Biochemist: The target is the RQC P-site tRNA stabilizing factor from Eubacteriales.

Target sequence: MRLDKYLKNARIIKRRTIAKEACDKGLVTINGRDAKAGTEVQPGDHLTIAISQPPLHIQVLKVAEHVKKEEAESLYQMTPSPTSADS

Starting nanobody, numbered sequentially along the chain: EVQLVESGGRLVRTGGSLRLSCAASGFTVSSYDMGWFRQAPGKEREVVAAIGARSGTTWHADFVKGRFTISRDNAKNTVYLQMNSLKPEDTAVYYCAAADGLSLFFYPDYWGQGTQVTVSS

Computed backbone of the complex, before any changes:
Amino acid sequence: MRLDKYLKNARIIKRRTIAKEACDKGLVTINGRDAKAGTEVQPGDHLTIAISQPPLHIQVLKVAEHVKKEEAESLYQMTPSPTSADS
Amino acid sequence: EVQLVESGGRLVRTGGSLRLSCAASGFTVSSYDMGWFRQAPGKEREVVAAIGARSGTTWHADFVKGRFTISRDNAKNTVYLQMNSLKPEDTAVYYCAAADGLSLFFYPDYWGQGTQVTVSS
């Protein structure tokens, strides 16, 4: 699934244009690499989103096309800042 | 109609404690992600703490970890920020915010008016 669509479905960044702008500015990483709006997202991926301070760290748990509001939190887990992570 | 009303901000001495309250109306606090932000003069607004809608999972920024605790009282429809070991650098206007999901961290749907916390030497 495209990163911008994943972020919208998970209600992390509800506007895909905002997600694209954040990626274009280098504010979003996937597994330690700069991400694009079209970057493929899989379960187990680690996202860092630095739109606001401090940066938000997220692990992708599920990828789904149709997500109810009450299920959106099940798509991800907020993680502590990794101290030794190579993700 | 959604409203968030902060209270509890005041002047305190370094090392002091203070509890901020955010009373919500127009929605149930357990239905939205809720958080506390702060903005000091001349600085960018920053996220202090958040509490998840369904899970009740809490998150605290590293610069307040161990000192501040976000909590929720569903019966009173209120979110709190317990602030301990206060420092002069904690001086800011503190805002309560609510959002649908993690957009809370970036562009909350609702904001309170803010409450001033001042920490003196």

Every structure, gain, loss and neutral effect here is a computational estimate, not a measurement.

What does the first trial, Ser55Thr + Ser103Ile in the binder, do?

Structural biologist: It is predicted to be harmless, and the starting design remains the current lead. Ser55 grazes target Glu73, and Ser103 makes a backbone hydrogen bond with target Ile12. The variant has no reliable pose, so its contacts are unknown.

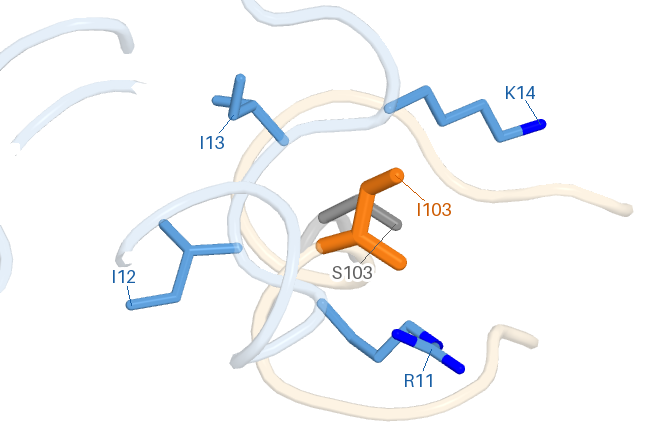
Ser103Ile near target Arg11, Ile12 and Lys14, with the old side chain gray, the new one orange and target residues blue. In every panel, a dashed line is a polar contact in that particular model; only those that persist from model to model count as bonds in the text.

Biochemist: What about Ala53Asn + Arg54Lys?

Structural biologist: Computed binding holds steady, so neither is kept. Asn53, like alanine, only brushes target Glu73. Lysine preserves arginine's positive charge, its packing against target Glu70 and its hydrogen bond to that residue's backbone.

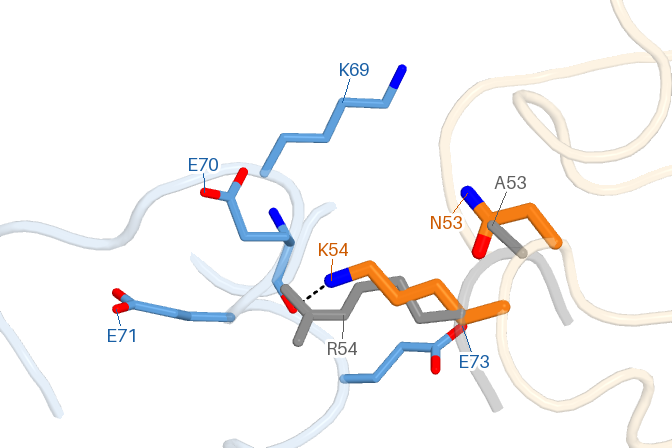
Ala53Asn + Arg54Lys beside target Glu70 and Glu73.

Biochemist: And Phe106Tyr, in CDR3?

Structural biologist: Predicted affinity falls. Phe106 nestles among target Ile12, Ile13, Ile49, Ile51 and Leu56. Tyrosine's placement is uncertain, but burying its hydroxyl in such a hydrophobic patch is probably costly.

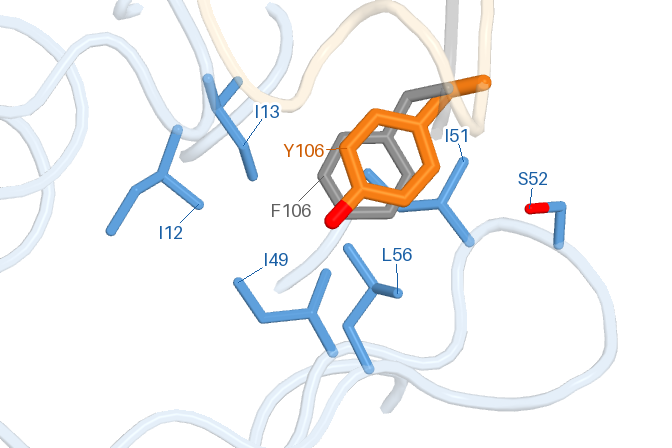
Phe106Tyr with target Ile12, Ile13, Ile49, Ile51 and Leu56.

Biochemist: How does Phe105Leu + Phe106Ser fare?

Structural biologist: It is predicted to be harmful. Phe105 lies against target Leu56 and Met78, extending Phe106's hydrophobic contact. The new contacts are unresolved, though replacing both rings with smaller side chains plausibly leaves that surface poorly covered.

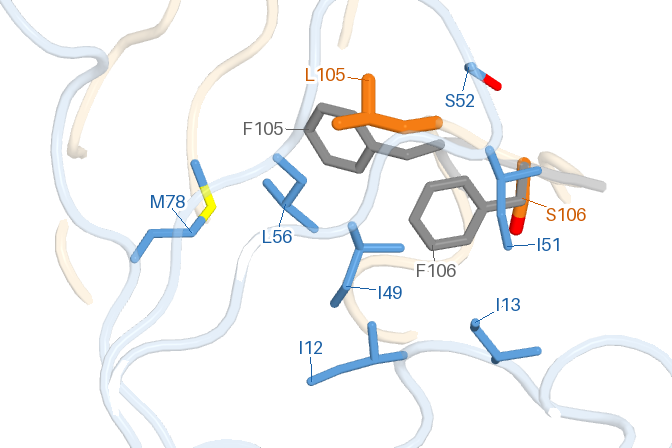
Phe105Leu + Phe106Ser with target Ile49, Ile51, Leu56 and Met78.

Biochemist: What happens with Asp33Tyr + Ser103Leu?

Structural biologist: The predicted effect is neutral, leaving the current lead in place. Tyr33 removes a negative charge near target Glu73, packs there and hydrogen-bonds to target Tyr76. Leu103 lies along target Arg11 to Lys14, its backbone bond shifting from Ile12 to Arg11. Losses elsewhere, including binder Asp100's salt bridge to target Lys69, may offset the gains.

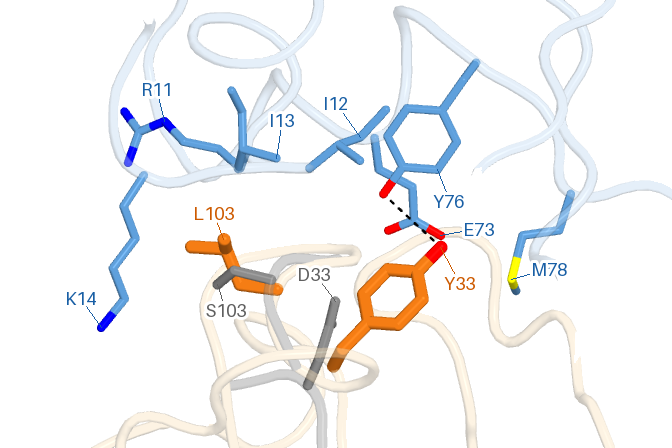
Asp33Tyr + Ser103Leu with target Arg11, Lys14, Glu73 and Tyr76.

Biochemist: And Ser55Arg + Phe105Ser?

Structural biologist: Computed binding goes down. Serine could hardly replace Phe105's packing on target Leu56 and Met78. Without a dependable pose, though, the bulky arginine near target Glu73 could also be responsible.

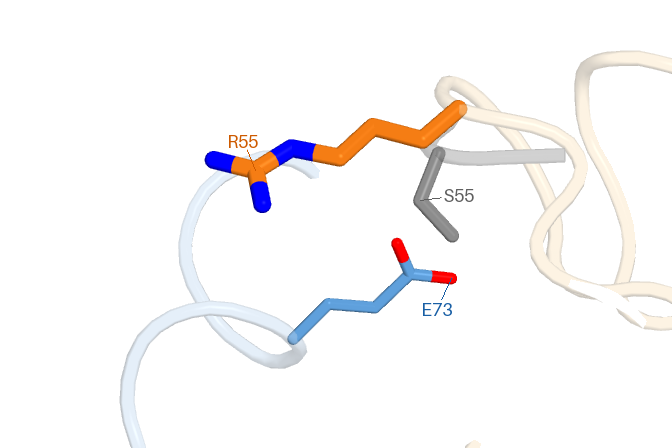
Ser55Arg near target Glu73, with the variant laid onto the earlier design's pose.

Biochemist: What does Gly101Glu + Ser103Tyr do?

Structural biologist: It is predicted to destabilize the complex. Gly101 skims target Arg11, and Ser103 pairs with the target backbone. Larger side chains might disturb this close approach, but the variant cannot be placed with confidence.

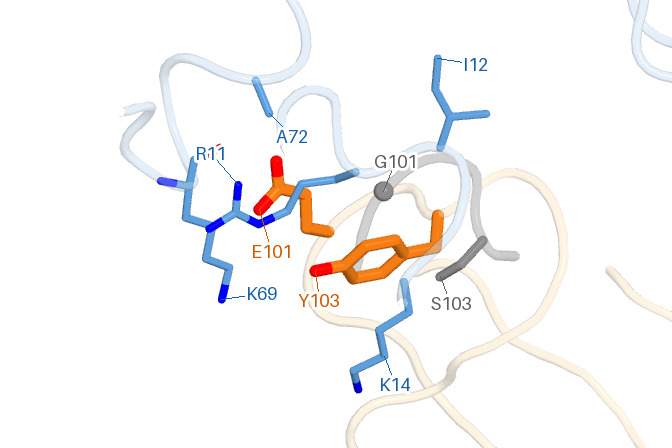
Gly101Glu + Ser103Tyr near target Arg11, Ile12, Lys14 and Lys69.

Biochemist: How about Asp33Asn + Phe106Arg?

Structural biologist: The predicted effect is negative. Asparagine should ease repulsion from target Glu73, but arginine brings a charge where Phe106 meets the target's isoleucines. That penalty likely dominates, although the new geometry is uncertain.

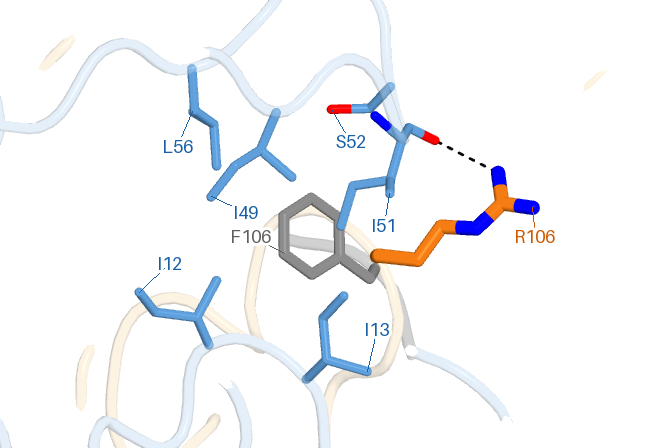
Phe106Arg with target Ile12, Ile13, Ile49 and Ile51.

Biochemist: And Asp33Tyr alone?

Structural biologist: Predicted affinity rises, making this the current lead. In CDR1, an acid close to target Glu73 gives way to a ring that packs against it and hydrogen-bonds to both Glu73 and target Tyr76. Binder Arg54 and Ser55 gain backbone hydrogen bonds to Glu73, while framework Val47 loses its bond to target Gln53. The comparison suggests that Ser103Leu cancels this benefit in the earlier pair.

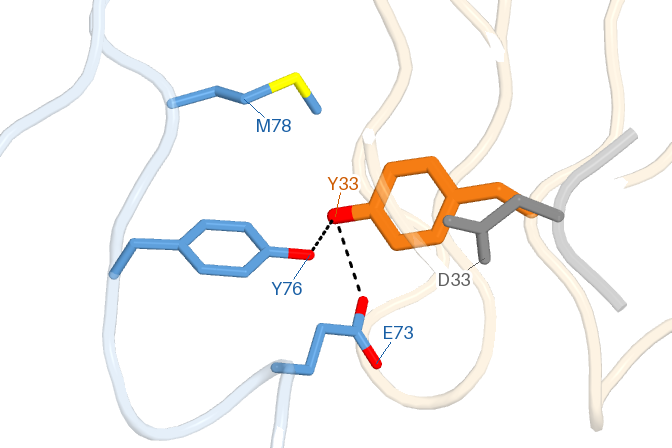
Asp33Tyr beside target Glu73, Tyr76 and Met78.

Biochemist: With Tyr33 carried forward, what does Gly101Gln + Phe106Tyr do?

Structural biologist: It is predicted to be harmful. No trustworthy pose emerges, but Phe106Tyr is already unfavorable alone, presumably through its hydroxyl among the target's isoleucines. Glutamine's effect near target Arg11 cannot be separated out.

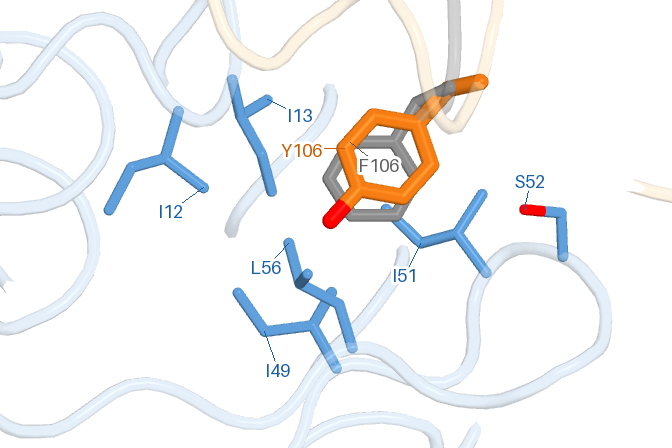
Phe106Tyr with target Ile49, Ile51, Ser52 and Leu56.

Biochemist: What about Arg54His?

Structural biologist: Predicted affinity is essentially unchanged, so arginine stays. Histidine trades a backbone hydrogen bond to target Glu73 for packing against target Glu70. A full positive charge seems dispensable here despite those acidic neighbors.

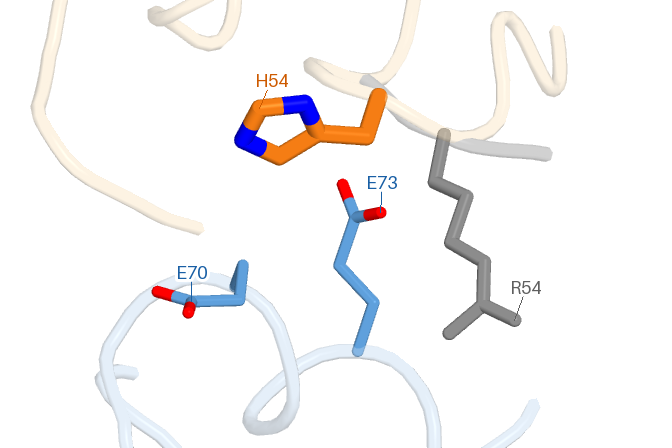
Arg54His beside target Glu70 and Glu73.

Biochemist: And Tyr107Lys + Asp109Asn?

Structural biologist: Computed binding goes down. Tyr107 rests on target Ile18, and Asp109 forms a salt bridge with target Lys14. The variant's arrangement is unclear, but removing an acid and adding a base near that lysine is plausibly unfavorable.

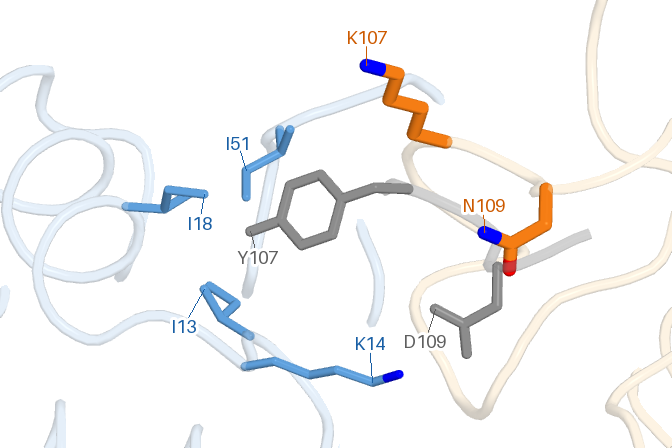
Tyr107Lys + Asp109Asn near target Lys14 and Ile18.

Biochemist: How does Gly52Leu + Tyr107Glu fare?

Structural biologist: Predicted affinity rises sharply, and both join the current lead. Gly52 hardly reaches target Glu73, whereas leucine packs against it and target Met78, apparently filling a gap. Glu107 gives up tyrosine's packing and only grazes target Lys14 and Ile18, though its charge may suit the lysine. Binder Val47 regains its bond to target Gln53 and meets Pro54, while binder Tyr33 loses its hydrogen bond to Glu73. Neither substitution can be credited alone.

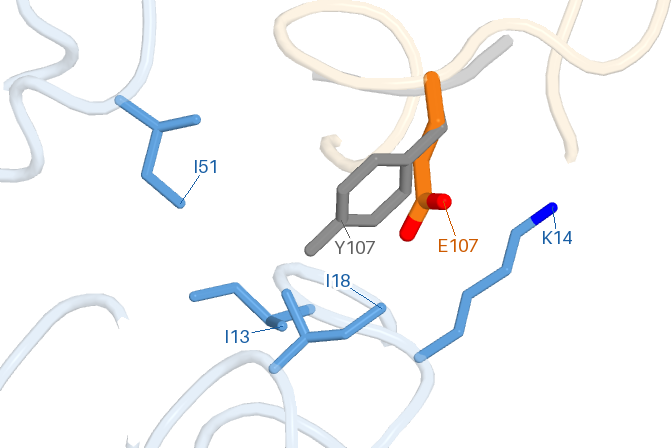
Tyr107Glu near target Lys14 and Ile18.

Biochemist: What happens with Ser103Ile + Phe106Pro?

Structural biologist: The predicted effect is strongly negative. In the current lead, Ser103 bonds to target Arg11's backbone and touches Lys14, while Phe106 covers the hydrophobic patch. Proline removes the aromatic ring and constrains the backbone, possibly distorting CDR3, but there is no credible pose and isoleucine may contribute.

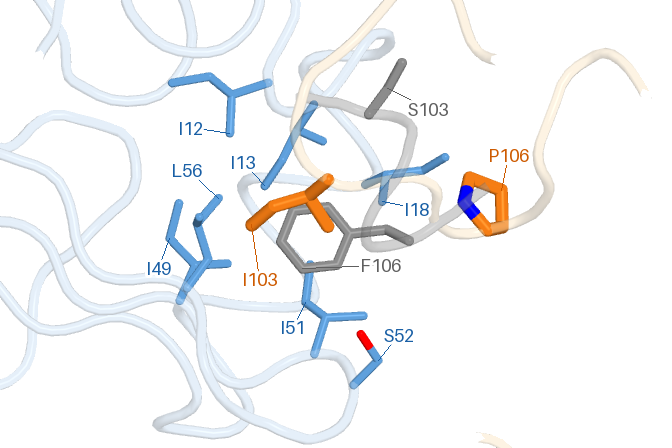
Ser103Ile + Phe106Pro laid onto the earlier design's pose, near target Ile12, Ile13, Ile49 and Ile51.

Biochemist: And Arg54His + Asp100Glu?

Structural biologist: The pair is predicted to be helpful and is carried forward. Asp100 touches target Lys69 but forms its salt bridge with target Lys14. The longer Glu100 bridges to Lys69 instead, while binder Glu107 gains packing and a backbone hydrogen bond with Lys14. His54 packs against target Glu70 in place of a hydrogen bond and keeps the backbone bond to Glu73. Since Arg54His alone is neutral in an earlier design, Asp100Glu is the likelier contributor.

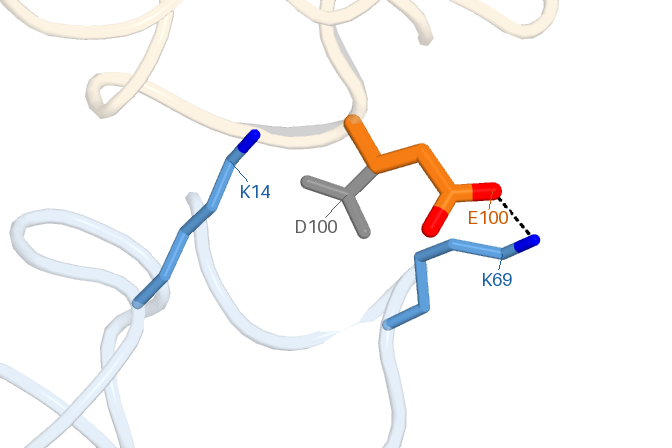
Asp100Glu with target Lys14 and Lys69.

Biochemist: What does His54Arg + Ser103Leu do?

Structural biologist: Computed binding goes down steeply, so the current lead stands. Arginine restores its hydrogen bond to target Glu70's backbone. Ser103 pairs with the backbones of target Arg11 and Ile12, but leucine keeps only the Arg11 bond. Binder Phe63 and Phe106 lose contact with target Pro54 and Ile13, respectively, and binder Glu107 loses its bond to Lys14. Leucine's bulk may shift the loop, although this trial does not isolate it.

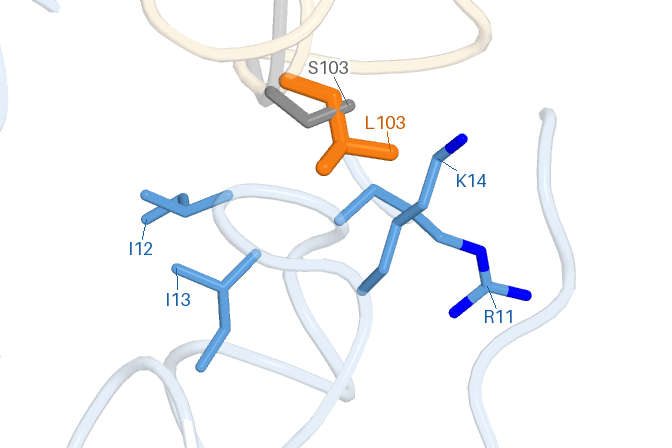
Ser103Leu beside target Arg11, Ile12, Ile13 and Lys14.

Biochemist: Which design comes out best overall?

Structural biologist: The one carrying Asp33Tyr + Gly52Leu + Arg54His + Asp100Glu + Tyr107Glu. Its predicted binding is far better than the starting design's, and its interface is modelled with confidence.

Final sequence: EVQLVESGGRLVRTGGSLRLSCAASGFTVSSYYMGWFRQAPGKEREVVAAILAHSGTTWHADFVKGRFTISRDNAKNTVYLQMNSLKPEDTAVYYCAAAEGLSLFFEPDYWGQGTQVTVSS

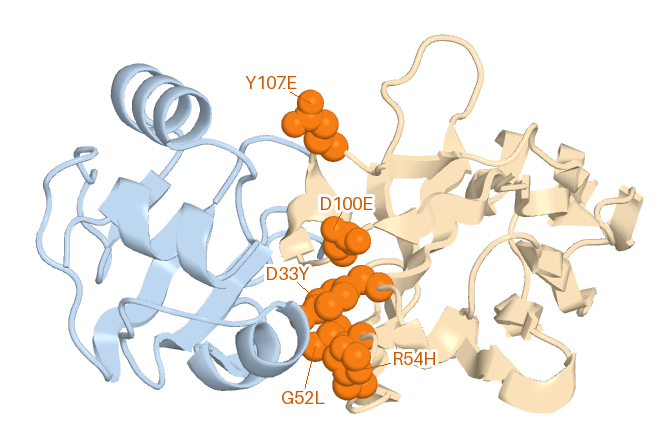
The whole final complex, with the target pale blue, the binder pale orange and side chains that differ from the start as orange spheres.

Biochemist: So what does this target want from a binder?

Structural biologist: The predictions favor a hydrophobic center: binder Phe106 against target Ile13, Ile49, Ile51 and Leu56, with binder Leu102, Phe105 and Trp59 gathered around target Met78. Beside target Glu73 and Tyr76, they favor tyrosine over aspartate at binder position 33. Leucine at 52 adds packing and is favored at least together with Glu107. Acidic side chains at binder positions 100, 107 and 109 face target Lys69 and Lys14, while binder position 54 accepts arginine, lysine or histidine in at least some designs.

They also favor keeping a small serine at 103, where the two backbones pair, since no variant with a larger residue there improves predicted binding. They argue against replacing Phe106, even with tyrosine. On the weaker evidence of paired substitutions, they also discourage shrinking Phe105, enlarging Gly101 and making the binder more positive near target Lys14.